User: The target is sulfur carrier protein ThiS, from Pseudomonadota.

Target sequence: MSETLHVQLNGETRRLEPGATITALLEAERLAERRVAVEVNGEIVPRGRHAEHALRDGDKIEIVHALGGG

Starting binder: SSAEERAVAAQLRQIAAQNLSDEAFAEAVGDLYEGLSKEERRALVRNFKEAARGRSARGLFRAFRRLVRRRGSDALSELVVDVMDVLAQ

Structure prediction before any mutation:
């Protein structure tokens, strides 16, 4: 019975280590180098807050990522 | 150029004036965006917040995300990321 977090990412379950932030989620999804928009539980979390935003068990997360910059 | 900026801003105001659902608004903005040059796309992003006045960031994000999923467009994904960043400021 691990302390693993179970979150919904774009409608699919993902497992995360306890204490994982949005940045940690992005790294796990290989999106750390991408420009992204992230919504957690209906609230947009700006890019400057990703590293400090701790995710919780049951969080519903939506991500859109861009391949390049403009 | 400022002329290109003004033209894009006017097109956004025209879309905003239609009082579309979030879904129809995202589609109209997406259609506009895809036809623009890189300079014009930056102008669209700079003028987006005013055009989106009165709409929730959540509603817009959901509408744009559905649009991206339907079309699979890299350009639209860039649009979504850039405009949501502007709205979150």
């Amino acid at each position: 019975m691990s302390e693993t977090l179970h979150v919904q990412l774009n409608g699919e379950t993902r497992r995360l280590e306890p204490g994982a932030t949005i940045t940690a989620l992005l790294e796990a999804e290989r999106l750390a180098e991408r420009r992204v928009a992230v919504e957690v539980n209906g609230e947009i979390v700006p890019r400057g807050r990703h590293a400090e935003h701790a995710l919780r068990d049951g969080d519903k997360i939506e991500i859109v990522h861009a391949l390049g910059g403009g | 150029s400022s002329a290109e900026e003004r033209a894009v801003a006017a097109q956004l105001r025209q879309i905003a004036a239609q009082n579309l659902s979030d879904e129809a608004f995202a589609e109209a903005v997406g259609d506009l965006y895809e036809g623009l040059s890189k300079e014009e796309r930056r102008a669209l992003v700079r003028n987006f917040k005013e055009a989106a006045r009165g709409r929730s960031a959540r509603g817009l994000f959901r509408a744009f995300r559905r649009l991206v999923r339907r079309r699979g467009s890299d350009a639209l994904s860039e649009l979504v990321v850039d405009v949501m960043d502007v709205l979150a400021q």

Model: All structures and outcomes here are a model's predictions, unconfirmed by measurement.

User: What happens with M to K at position 84 and D to Q at position 85 of the binder?

Model: The variant ranks far worse, so the starting design remains the incumbent. In helix 5, M84 rests against target A37 and I44, while D85 forms a salt bridge with target R47. The variant cannot be placed reliably. A charge on a nonpolar patch, the missing salt bridge, or both could be responsible.

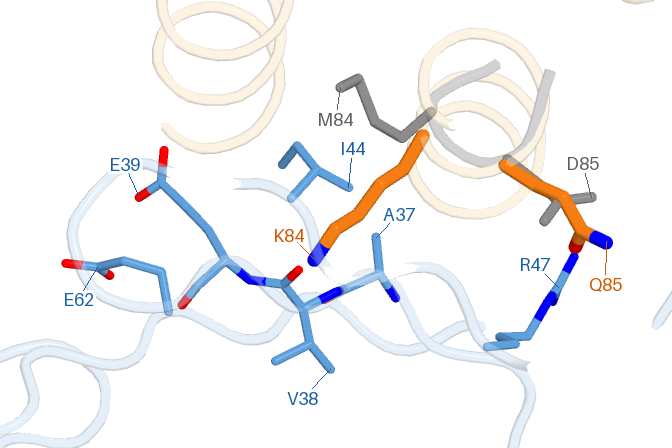
M to K at 84 and D to Q at 85, overlaid on the earlier pose, with old side chains gray, new ones orange, and target residues including A37, I44 and R47 blue. In every panel, a dashed line is a polar contact in that particular model; a bond that most other predictions lack is treated as absent in the text.

User: What about F to H at position 61 and A to L at position 88?

Model: Computed binding goes down sharply, and neither is kept. F61, in helix 4, lies across target A37, E39, I44, E62 and V64, and A88, in helix 5, touches target P46. No dependable pose emerges, but smaller, more polar histidine may be a poor cover for that surface.

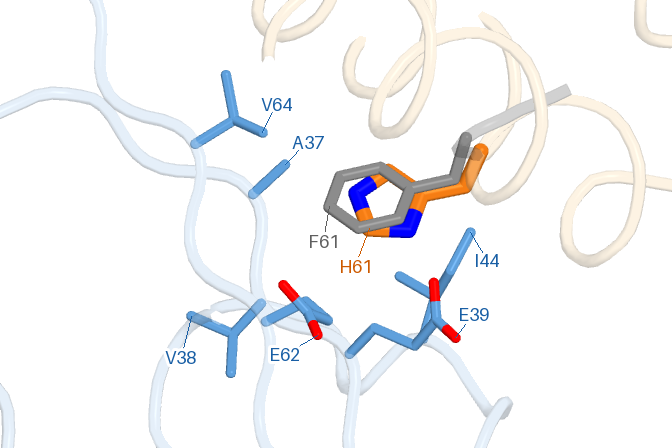
F to H at 61, with target A37, I44 and V64.

User: And V to A at position 8 with A to I at position 88?

Model: This ranks better and becomes the incumbent. Position 8, in helix 1, has no lasting target contact either way. I88 keeps target P46 and also reaches I44, so added nonpolar contact is a plausible cause, though the mutations are not separated. Meanwhile, binder D85 gains a salt bridge with target R35, and binder M84 loses touch with target I44.

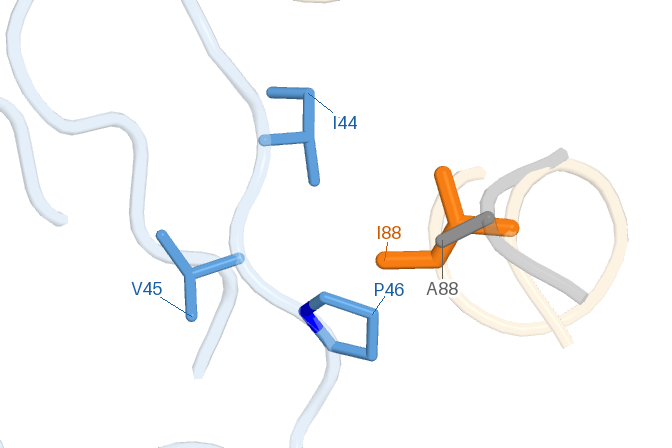
A to I at 88, with target I44 and P46.

User: How do E to K at position 78 and I to V at position 88 fare?

Model: Computed binding is about level, so the incumbent stays. K78, in helix 5, leans on target A66 as glutamate does, but brings a positive charge near target R35. The shorter V88 holds target I44 and gives up P46. Together, these changes appear tolerated.

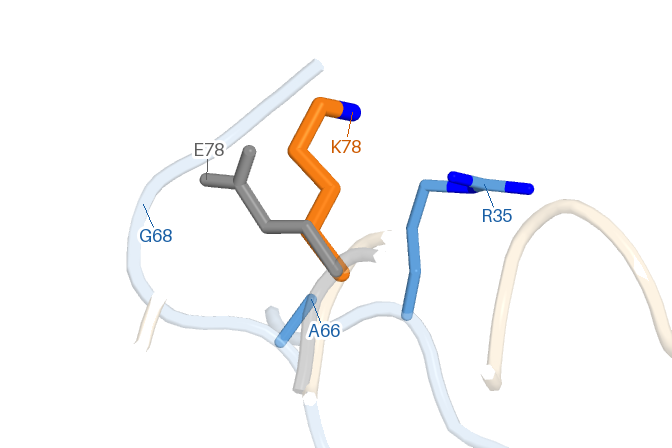
E to K at 78, with target R35 and A66.

User: What do R to K at position 58 and V to T at position 80 do?

Model: The calculation favors them, and both carry forward. In helix 4, R58 sits against target G42, whereas K58 forms a salt bridge with target E43. T80, similar in shape to valine, preserves helix 5's contact with target V64. The new charge pair may explain the gain, even though binder R62 loses its bridge to target E39.

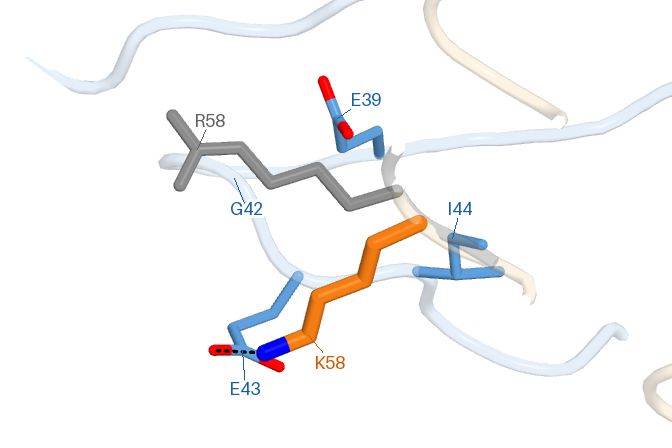
R to K at 58, with target G42 and E43.

User: What about R to H at position 65 and D to Q at position 82?

Model: This is expected to be a weaker binder and is dropped. Histidine in helix 4 still touches target E62 and V64 but lacks arginine's salt bridge to E62. In helix 5, D82 pairs with target R35, which neutral Q82 only grazes. Losing these attractions without new contacts in return probably hurts.

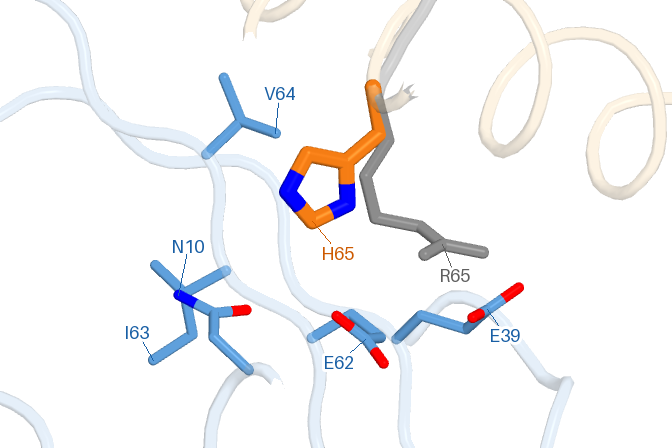
R to H at 65, with target E62 and V64.

User: And R to E at position 70 with I to L at position 88?

Model: It ranks worse, leaving the incumbent in place. Position 70, in helix 4, makes no persistent target contact with either residue. L88 retains target I44 and loses P46, but so does valine in a variant that ranks level. The contacts therefore do not explain the decline.

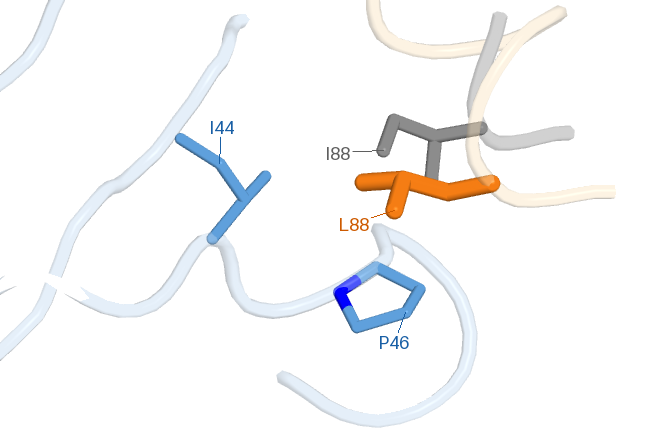
I to L at 88, with target I44 and P46.

User: What follows from F to W at position 61 and V to H at position 81?

Model: The calculation strongly disfavors the pair, and it is discarded. V81, in helix 5, nestles among target R35, V36, V64, H65 and A66, while F61 covers the neighboring patch around target A37. Both replacements are larger and may crowd the interface, though there is no trustworthy pose to show it.

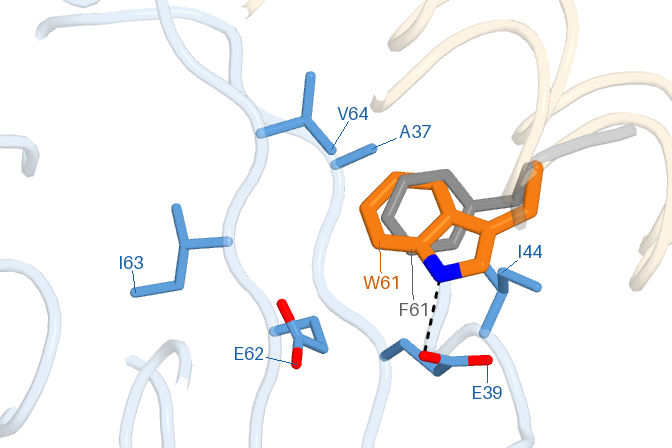
F to W at 61, with target A37, I44 and V64.

User: How about R to E at position 65 and D to L at position 82?

Model: Computed binding goes down steeply, so the incumbent holds. E65 still touches target E62 and V64, but now puts negative charge beside target E39 and E62. L82 lies against target R35 without aspartate's salt bridge. Repulsion on top of lost attraction could explain why this costs more than histidine and glutamine do.

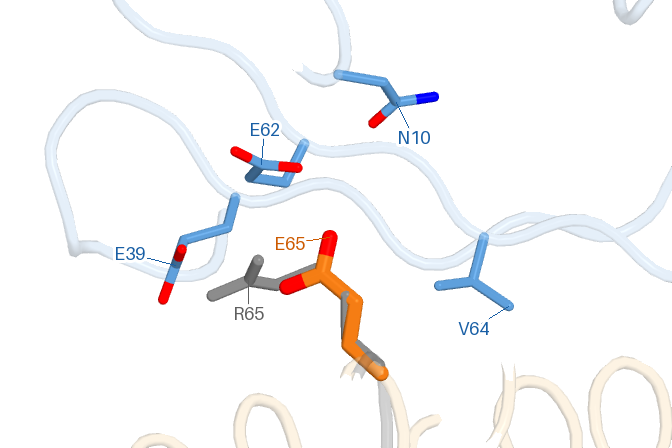
R to E at 65, with target E39 and E62.

User: What about R to N at position 69 and E to D at position 78?

Model: The ranking is essentially unchanged, and neither is adopted. Position 69, in helix 4, has no steady partner before or after. D78 keeps the contact with target A66 and adds a hydrogen bond to the backbone of target L67, with no evident net benefit.

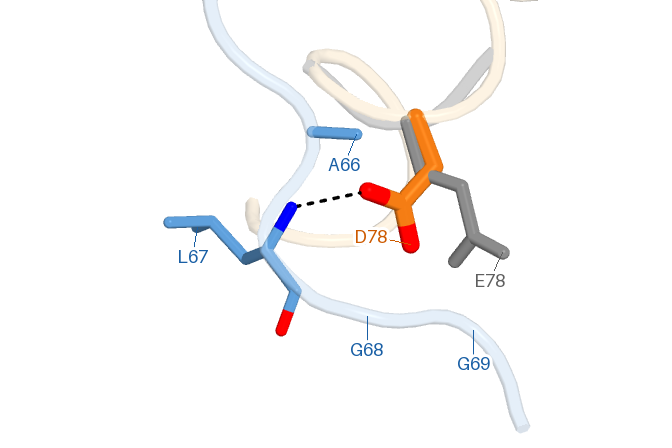
E to D at 78, with target A66 and L67.

User: And K to H at position 58 with F to N at position 61?

Model: This ranks far worse and is set aside. H58 trades the salt bridge with target E43 for hydrogen bonds to target E39 and the G42 backbone. N61 also bonds to E39 and still touches target I44, but leaves A37 and V64. Binder R65 gains a bridge to E39 as well. These polar gains apparently cannot replace the ring's packing and lysine's charge pair.

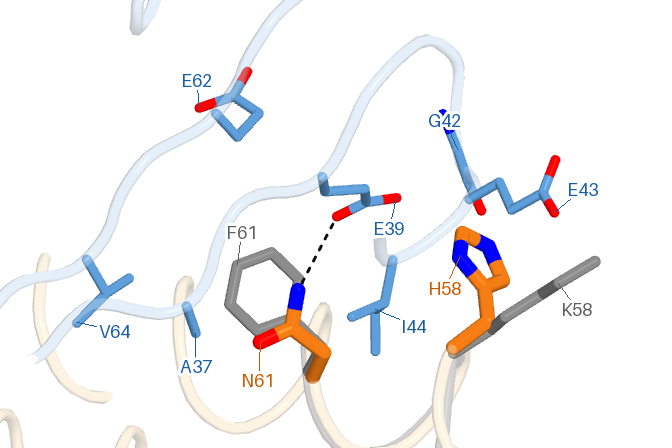
F to N at 61 and K to H at 58, with target E39, G42, E43 and I44.

User: What happens with F to L at position 61 and V to M at position 81?

Model: A much weaker binder is expected, so both are rejected. The incumbent's F61 and V81 both meet target V64, while the variant finds no convincing placement. Both replacements are nonpolar, which suggests that shape matters at one or both positions.

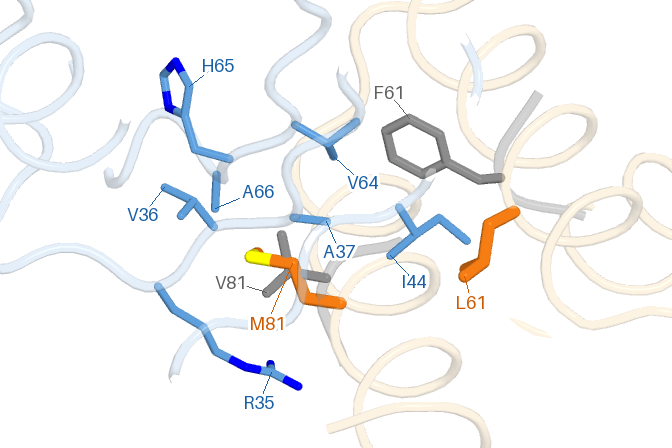
V to M at 81 and F to L at 61, with target V36, A37 and V64.

User: How do F to K at position 61 and Q to W at position 89 fare?

Model: They are heavily disfavored by the calculation, and the incumbent stays. Q89, in the terminal loop, only brushes target P46 and R47. The variant's pose is uncertain, but a flexible, charged chain replacing the ring over target A37, I44 and V64 seems the likelier problem.

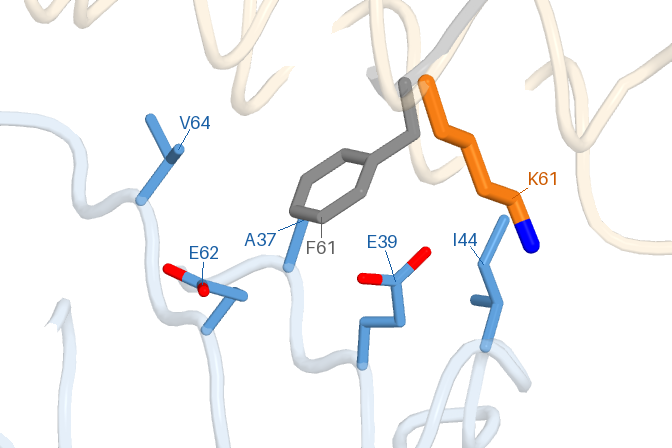
F to K at 61, overlaid on the earlier pose, with target A37, I44 and V64.

User: What about R to Y at position 65 and E to N at position 78?

Model: Computed binding goes up, making this the incumbent. Y65 gives up the salt bridge but stays against target E62 and V64, adding packing and a hydrogen bond with target N10. N78 leaves target A66, hydrogen-bonds to the L67 backbone and touches G70. Binder R69 also bonds to the backbone of target N10. These additions may outweigh the lost bridge, though neither mutation can be credited alone.

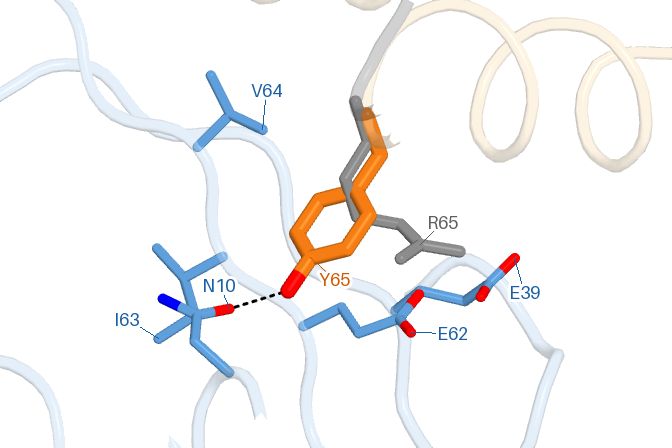
R to Y at 65, with target N10, E62 and V64.

User: And A to V at position 57 with S to V at position 77?

Model: The variant ranks far worse and is not kept. Position 57, in helix 4, only skims target I44 either way. In helix 5, S77 lightly touches target V64, H65 and L67, whereas V77 presses against V64, H65 and A66. Binder K58 loses its salt bridge, and binder R69 and N78 lose their bonds to the target backbone, so the added bulk may shift the binder.

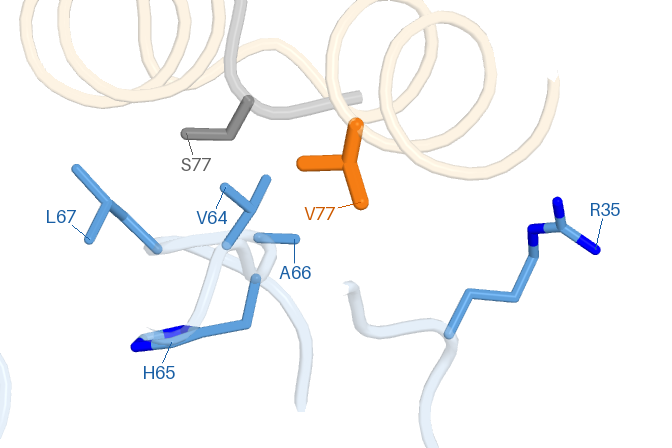
S to V at 77, with target V64, H65 and A66.

User: What do F to Y at position 61 and M to Y at position 84 do?

Model: Computed binding goes down, and the incumbent stands. Y61 keeps target A37 and I44 but loses E39, E62 and V64. Y84 retains methionine's contacts, reaches target P46 and R47, and hydrogen-bonds to target H50 and the V45 and R47 backbones. Binder K58 and R62 now touch target I44, and R62 bonds to the target G42 backbone, but K58 loses target E43 and binder Y65 loses target N10. The larger side chains may tilt the binder, gaining one edge at the other's expense.

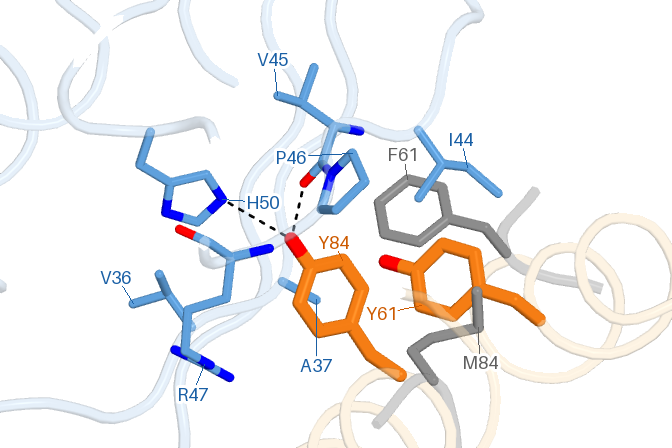
M to Y at 84 and F to Y at 61, with target A37, I44, R47 and H50.

User: Which design is best overall, and what does this target want?

Model: The incumbent carrying A8, K58, Y65, N78, T80 and I88 is best, ranking far better than the start, with a confidently predicted interface.

Final binder: SSAEERAAAAQLRQIAAQNLSDEAFAEAVGDLYEGLSKEERRALVRNFKEAARGRSAKGLFRAFYRLVRRRGSDALSNLTVDVMDVLIQ

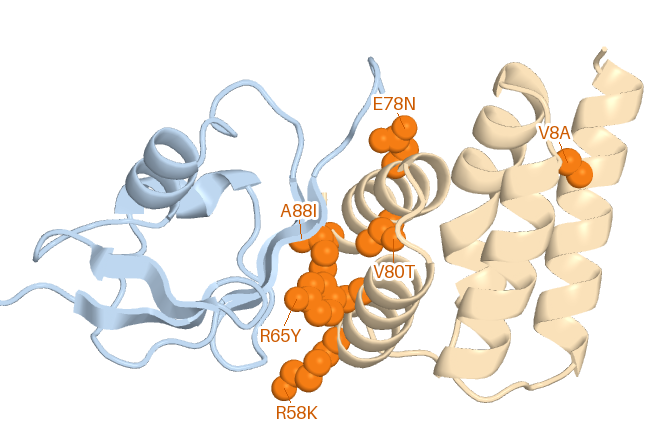
The final complex, with the target pale blue, the binder pale orange, and side chains differing from the start as orange spheres.

The predictions favor a closely fitted nonpolar center on binder helices 4 and 5, with F61, V81 and M84 covering the target surface around A37, I44 and V64. Every variant replacing one of these ranks lower, although paired mutations leave individual contributions uncertain. Beside them, the favored design has compact T80 on target V64 and branched I88 across target I44 and P46.

Around that center, the predictions favor complementary charges: binder K58 facing target E43, D82 facing R35, and D85 facing R35 and R47. They also favor hydrogen-bonding side chains at the edges, with binder Y65 and R69 reaching target N10, and N78 reaching the target L67 backbone.

The calculation disfavors variants that put polar or larger residues in the center, add bulk at 57 and 77 together, remove the acids at 82 or 85, or place negative charge at 65 beside target E39 and E62.